At the edge of this site, a loop valine of the target shares a backbone hydrogen bond with the starting nanobody. The target is the electron transfer subunit of bacterial dihydroorotate dehydrogenase B (NAD(+)).

Target sequence: MNHLRAPVLSNIEVMPGVHLMRLEAPGIAKEARPGQFVMVHCGGDTFLPRPLSVHRVEGDRVALLFSIVGKGTLWLSQTKKGETLDMFGPLGNGFTINPESRNLLLVAGGMGIAPLYFLAEKAASQGKKVTLIHGARTRDALLPVSLPQEYYEKGLPPAGVNVVTATEDGSEGFKGLATQLIPHYLKGIDQVSACGPVAMYKSMAKMPELKDKDVQLSLEIMMGCGVGVCYGCTIKTKKGLKQVCKDGPVFGMKEIIL

Starting nanobody: EVKLVESGGGLVQPGGSLRLSCAASGSDGLLAQMGWYRQTPGKQRDLVADITVTGKTNYGDSVKGRFTISRDNTKNTVYLQMNSLKPEDTAVYYCYGRFAFEGPYWGQGTQVTVSS

Computed backbone of the complex, before any changes:
Amino acid sequence: MNHLRAPVLSNIEVMPGVHLMRLEAPGIAKEARPGQFVMVHCGGDTFLPRPLSVHRVEGDRVALLFSIVGKGTLWLSQTKKGETLDMFGPLGNGFTINPESRNLLLVAGGMGIAPLYFLAEKAASQGKKVTLIHGARTRDALLPVSLPQEYYEKGLPPAGVNVVTATEDGSEGFKGLATQLIPHYLKGIDQVSACGPVAMYKSMAKMPELKDKDVQLSLEIMMGCGVGVCYGCTIKTKKGLKQVCKDGPVFGMKEIIL
Amino acid sequence: EVKLVESGGGLVQPGGSLRLSCAASGSDGLLAQMGWYRQTPGKQRDLVADITVTGKTNYGDSVKGRFTISRDNTKNTVYLQMNSLKPEDTAVYYCYGRFAFEGPYWGQGTQVTVSS
Repeated sequence: MNHLRAPVLSNIEVMPGVHLMRLEAPGIAKEARPGQFVMVHCGGDTFLPRPLSVHRVEGDRVALLFSIVGKGTLWLSQTKKGETLDMFGPLGNGFTINPESRNLLLVAGGMGIAPLYFLAEKAASQGKKVTLIHGARTRDALLPVSLPQEYYEKGLPPAGVNVVTATEDGSEGFKGLATQLIPHYLKGIDQVSACGPVAMYKSMAKMPELKDKDVQLSLEIMMGCGVGVCYGCTIKTKKGLKQVCKDGPVFGMKEIIL
Repeated sequence: EVKLVESGGGLVQPGGSLRLSCAASGSDGLLAQMGWYRQTPGKQRDLVADITVTGKTNYGDSVKGRFTISRDNTKNTVYLQMNSLKPEDTAVYYCYGRFAFEGPYWGQGTQVTVSS
């Protein structure tokens, strides 16, 4: 875990209310794994720090992709190049990539694309075949479709990643929910990793096609301390109560009581 | 559940002004985008104006220079100042809002009538 004041290299609104922020954070960049998060202090008052998934690592740089949901993230969205952020991490237990796995299916709903982009890039760099299903309400909320390529030094999507899109209104790709695509892409898949709304997880838990698959879910819960001392992030599992900031955010789907 | 409540509609003479407001309730968070569409009978809803949580605005061509959108994030409320009103501005005005990845949510609409 690293505490630092990270210089802001860029902070770009990439969709209404969604920002891509790049930071110089060498300690975090060196240690971060997909599915881990950082805690960012958002202002000079009594605001709690915000947990933000690590979206990408490039050299000594860390990228965060976040949406504005309150006063803290609004403050963060207004931070300019050259300013510094007080932050700490990486925190949490991330996604695992089994060395024997060859084919991965990633399922992203909404903001769940943020940590799954990092996982996709990391797995592809290890020679894995990666399919990323990205679902949203409309096309304007699809990261790989709606963002200019120049925002990423290596382009979008990561090389070697097959991106498939779903929109509920049918404005791009498959008309419907991302979960409806899962059976069509599951052949030969060794691991499934998902990040999105609870409703997506409830749907996945009912799918017989996933019964025998290794499925990991990344959970999002309000956190107070980020290090497991305040118990504000407690969830129920089959092995008892667990803390998302300490024991997660990534859990096996069969482990979680949904 | 997000609930949007419009106010400020009514009857006004050509050249007059109205101010619409729309308050969001039932949400713990800030909407990424808020604004108005309008609809005349038998037609699709047309964008009037929208504004992002950071203050970026967008206007329909027919209202540029006459309407001004603003928002107050402390009240989660969006305002539309309508000046130099014309009979063709007569419509039901619907407030809408969305989070980056959820919505849109719609109000029930408020009637604006511009008539001599």

All structures and binding outcomes here are computed, not measured. Numbering runs sequentially along each chain, without an antibody scheme. Each mutant is compared with the parent sequence, the best design so far.

## Phe101 and Gly103

In the binder's CDR3, Phe101 rests against target Met15, Val18, Gly110, Met111 and Ala141, while Gly103's backbone hydrogen-bonds to target Arg137. How does a mutant with Phe101 to Tyr and Gly103 to Asp bind?

Prediction: Far more weakly than the parent sequence. No reliable pose emerges. A hydroxyl in nonpolar surroundings or the loss of glycine's flexibility could be responsible.

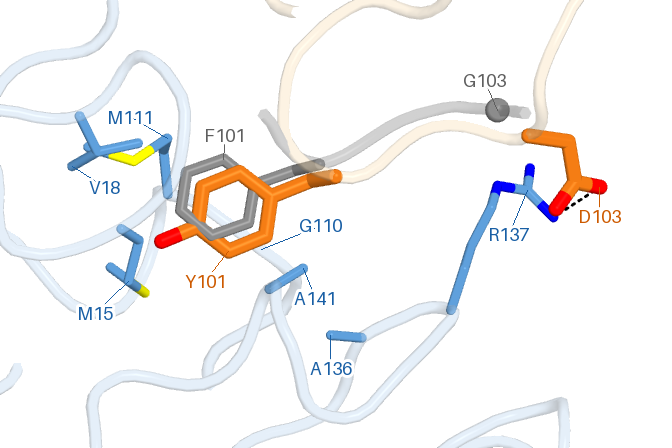
Phe101 to Tyr and Gly103 to Asp near target Met111 and Arg137, with old side chains gray, new ones orange and target residues blue. Each close-up shows one of several predicted models, with close polar atoms joined by dashes; the text counts only contacts that most of the models share.

## Leu30 and Phe101

Binder Leu30, in CDR1, makes the backbone bond to target Val69 and touches Gly70 and Leu74. Do Leu30 to Tyr and Phe101 to Thr, which replaces the ring beside target Met111, give better affinity?

Prediction: Yes, better affinity, and both mutations are kept. Tyr30 retains the bond and lies across target Val69, Gly70, Lys71 and Leu74, while Thr101 touches just Met111. The ring's wider coverage may explain the gain, though neither mutation is tested alone.

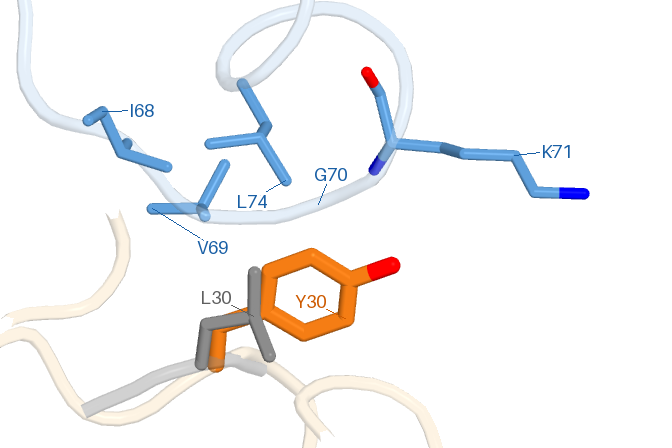
Leu30 to Tyr beside target Val69, Gly70, Lys71 and Leu74.

## Lys56

Binder Lys56, in CDR2, forms a salt bridge with Glu13 on a target strand. What happens with Lys56 to Arg?

Prediction: Binding probably stays level, and Lys56 remains. Arginine makes the same bridge, suggesting that either positive side chain serves.

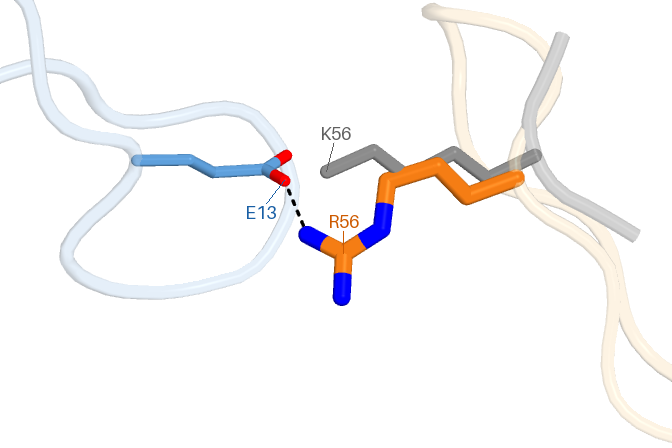
Lys56 to Arg beside target Glu13.

## Tyr30 and Arg98

Binder Tyr30 covers the target's Val69 loop, while Arg98 in CDR3 only grazes Met15 and Pro16. Do Tyr30 to Leu and Arg98 to Lys compromise recognition?

Prediction: Yes, severely. Lys98 gains a salt bridge with target Asp140, but Leu30 keeps only the backbone bond and contact with Gly70. Lost ring coverage plausibly contributes, although the lysine may also hurt.

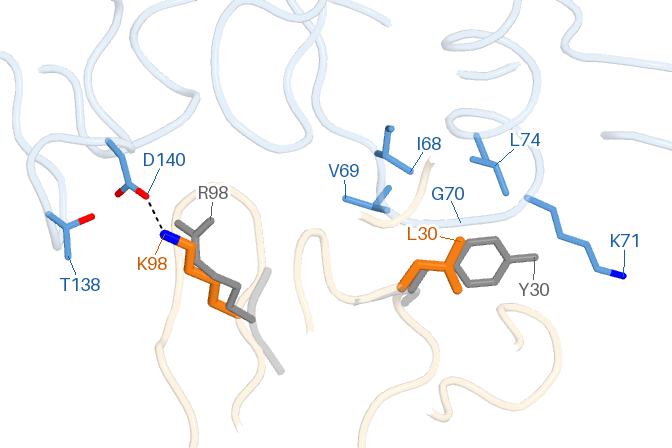
Tyr30 to Leu and Arg98 to Lys with target Val69, Leu74 and Asp140.

## Gly29

Binder Gly29, in CDR1, hardly reaches target Val69. Is the Gly29 to Arg mutant a stronger or weaker binder?

Prediction: Stronger, and it becomes the parent sequence. Arg29 settles against Val69, although binder Gln33 loses contact with target Pro16. With no salt bridge appearing, the benefit probably comes from arginine's hydrocarbon stem covering the valine.

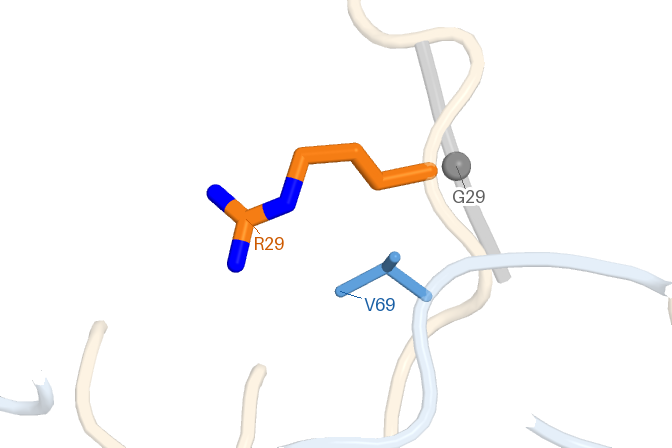
Gly29 to Arg beside target Val69.

## Tyr30 and Gly103

Binder Tyr30 spans target Val69, Gly70, Lys71 and Leu74, and Gly103 bonds to Arg137. How does binding compare after Tyr30 to Trp and Gly103 to Leu?

Prediction: It is much weaker. Trp30 preserves tyrosine's contacts. Leu103 trades the hydrogen bond for packing against target Arg137 and Glu168, and binder Arg98 ends up near Arg137. That trade and the repulsion between like charges are plausible causes, but tryptophan is not cleared.

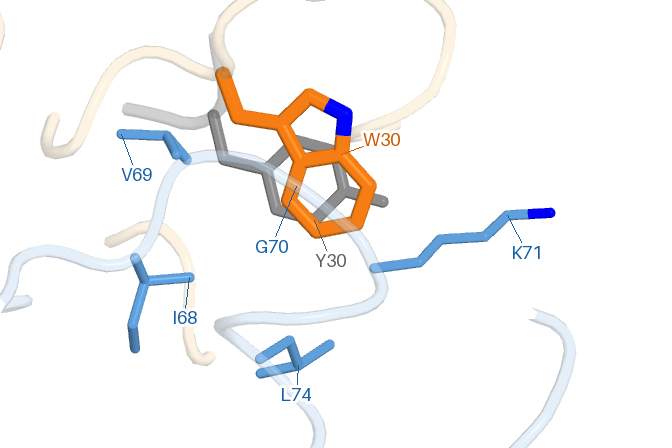
Tyr30 to Trp beside target Val69, Gly70, Lys71 and Leu74.

## Thr54 and Arg98

Binder Thr54, in CDR2, brushes target Ile68, Leu74 and Ser77, and Arg98 brushes Pro16. Do Thr54 to Pro and Arg98 to Thr improve affinity?

Prediction: No, affinity is far poorer, with no dependable pose. Such light contacts do not explain the loss. Proline may distort CDR2, or Arg98 may support CDR3's shape.

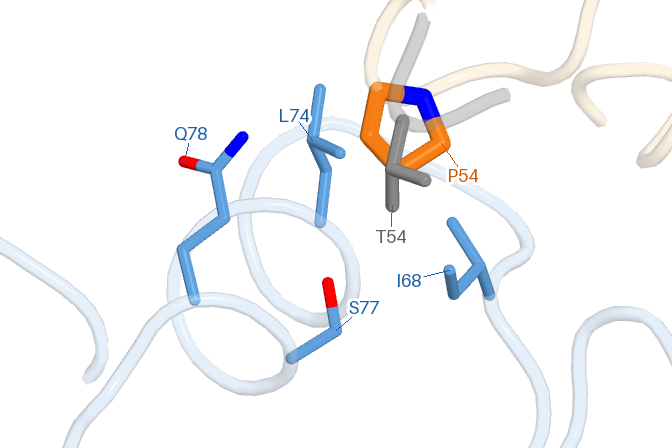
Thr54 to Pro near target Ile68, Leu74 and Ser77.

## Arg29 and Ala32

In the binder's CDR1, Arg29 leans on target Val69 and Ala32 skims Pro16 and Gly17. What happens with Arg29 to Phe and Ala32 to Trp?

Prediction: Binding probably deteriorates sharply, and the binder cannot be placed with confidence. Tryptophan may be too large beside the Pro16 loop, though losing Arg29 could also matter.

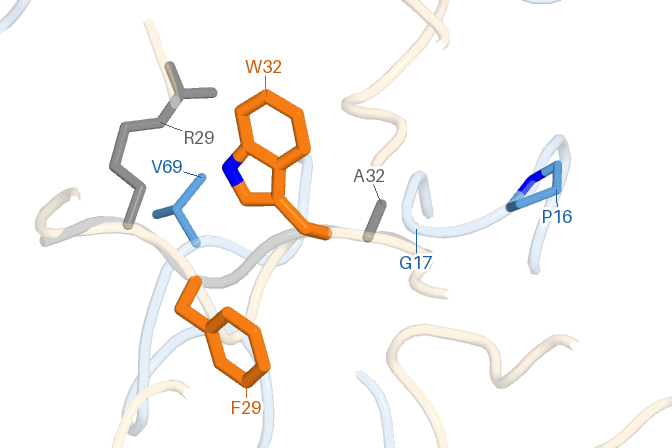
Arg29 to Phe and Ala32 to Trp, overlaid on the parent's pose, near target Pro16, Gly17 and Val69.

## Ala100 and Gly103

Binder Ala100, in CDR3, lightly touches target Met15, Pro16, Gly17, Val18, Ser67 and Ala141, while Gly103 bonds to Arg137. Do Ala100 to Leu and Gly103 to Arg compromise recognition?

Prediction: Yes, badly, leaving no trustworthy pose. Leucine may overfill an enclosed space, and arginine would bring positive charge toward target Arg137. Either could be the cause.

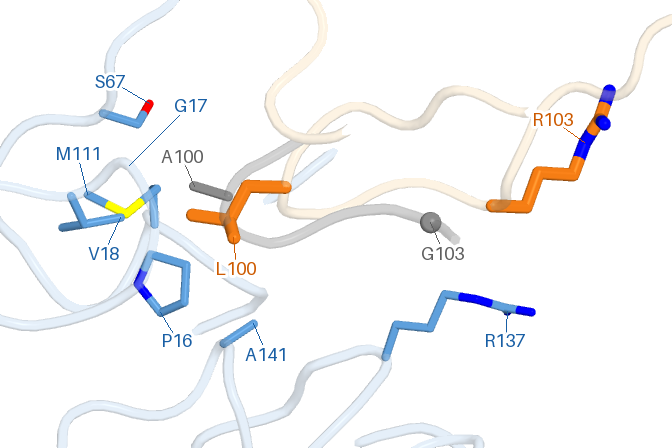
Ala100 to Leu and Gly103 to Arg near target Pro16, Val18 and Arg137.

## Thr52 and Thr54

In the binder's CDR2, Thr52 has no consistent partner and Thr54 only grazes target Ile68, Leu74 and Ser77. Is the mutant with Thr52 to Arg and Thr54 to Asn stronger or weaker?

Prediction: Stronger, and both mutations carry forward. Arg52 forms a salt bridge with target Glu13 and rests on Pro16, while Asn54 hydrogen-bonds to Glu13. The carboxylate seems to welcome partners beyond binder Lys56, though each mutation's share is unknown.

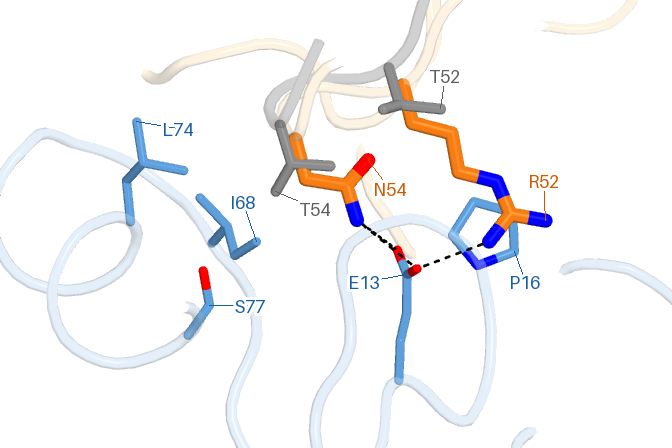
Thr52 to Arg and Thr54 to Asn with target Glu13 and Pro16.

## Tyr30 and Arg98

Binder Tyr30 lies over the target's Val69 loop, and Arg98 now sits loosely by Thr138, Asp140 and Ala141. How does a mutant with Tyr30 to Ser and Arg98 to Lys bind?

Prediction: Much more weakly, without a convincing pose. Serine is probably too small to replace the ring. However, Lys98 accompanies both this loss and the one with Leu30, so it may share the blame.

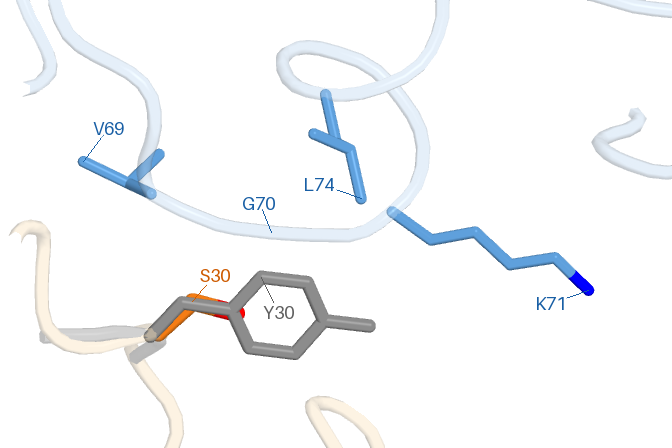
Tyr30 to Ser beside target Val69, Gly70, Lys71 and Leu74.

## Tyr30

Binder Tyr30 reaches from target Val69 and Gly70 to the helical Lys71 and Leu74. Does Tyr30 to His give better affinity?

Prediction: No, poorer affinity. His30 keeps the backbone bond and the Val69 and Gly70 contacts but loses Lys71 and Leu74. Binder Gly103 regains its bond to target Arg137, which had faded in the parent sequence, yet this does not compensate. Reaching the helix appears to matter.

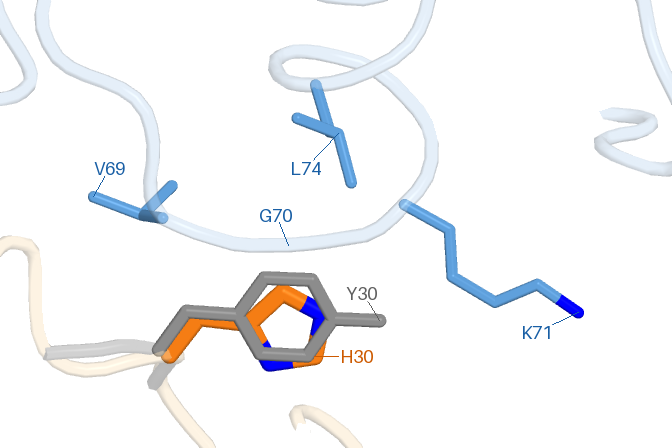
Tyr30 to His beside target Val69, Gly70, Lys71 and Leu74.

## Lys56 and Gly103

Binder Lys56 pairs with target Glu13, while Gly103 only just meets Arg137. What happens with Lys56 to Tyr and Gly103 to Val?

Prediction: Binding probably deteriorates greatly. Tyr56 finds no lasting partner, Val103 presses against Arg137, and binder Thr101 loses a contact with target Gly110. The missing salt bridge and a disturbed CDR3 may both contribute.

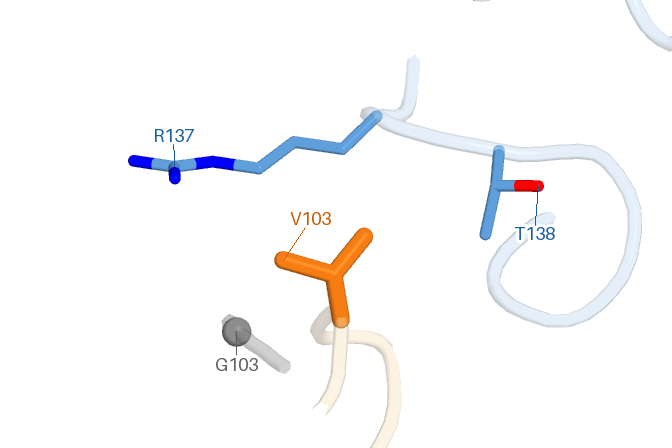
Gly103 to Val near target Arg137 and Thr138.

## Gly103

Binder Gly103 has only marginal contact with target Arg137. Does Gly103 to Ser alone compromise recognition?

Prediction: Yes, recognition suffers, even though Ser103 lies against Arg137. The added contact does not explain the loss. CDR3 may need a backbone shape that glycine adopts most easily, consistent with the decline of every mutant at this position.

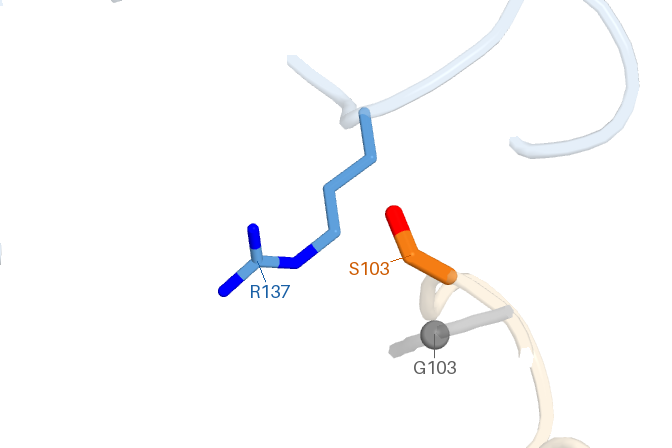
Gly103 to Ser beside target Arg137.

## Ala32 and Thr101

Binder Ala32 skims target Pro16 and Gly17, and Thr101 sits against Gly110 and Met111. Is the mutant with Ala32 to Ile and Thr101 to Glu stronger or weaker?

Prediction: Weaker. Ile32 contacts target Pro16, Gly17 and Ile68, while Glu101 hydrogen-bonds to Ser67 and still touches Met111. Binder Val53 and Ala100 gain contacts with target Leu74 and Gly17, respectively. However, binder Arg52 leaves Pro16, and Asn54 and Lys56 lose their bonds to Glu13. The binder seems to shift at CDR2's expense.

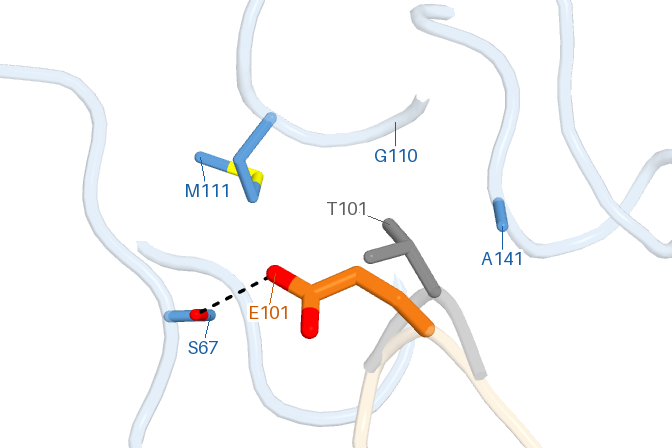
Thr101 to Glu near target Ser67, Gly110 and Met111.

## What the predictions favor

The best design carries Gly29 to Arg, Leu30 to Tyr, Thr52 to Arg, Thr54 to Asn and Phe101 to Thr. Its modelled interface is confident, and its predicted binding is far better than the starting nanobody's.

Final sequence: EVKLVESGGGLVQPGGSLRLSCAASGSDRYLAQMGWYRQTPGKQRDLVADIRVNGKTNYGDSVKGRFTISRDNTKNTVYLQMNSLKPEDTAVYYCYGRFATEGPYWGQGTQVTVSS

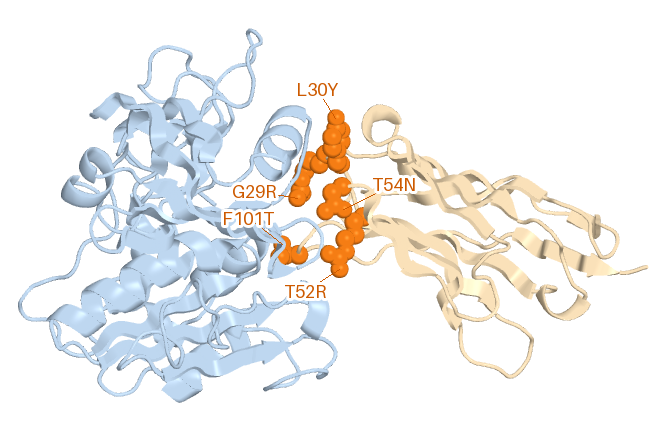
The final complex, with the target pale blue, the binder pale orange and side chains that differ from the start as orange spheres.

Around target Val69, the predictions favor a backbone hydrogen bond from binder position 30, a tyrosine there reaching Lys71 and Leu74, and an arginine at 29 covering the valine. At target Glu13 they favor positive charges and hydrogen-bond donors: binder Arg52, Asn54, and lysine or arginine at 56. Binder Val53 supplies nonpolar contact with target Ile68, and a modest threonine at 101 suffices against Gly110 and Met111.

The predictions argue against histidine at binder position 30 and against replacing Gly103, even with serine. Less certainly, since the evidence comes from paired mutations, they discourage bulk at 32 and 100, proline at 54, and replacing Arg98. New contacts appear to be a poor trade when they cost the Glu13 bonds or the ring's reach to the helix.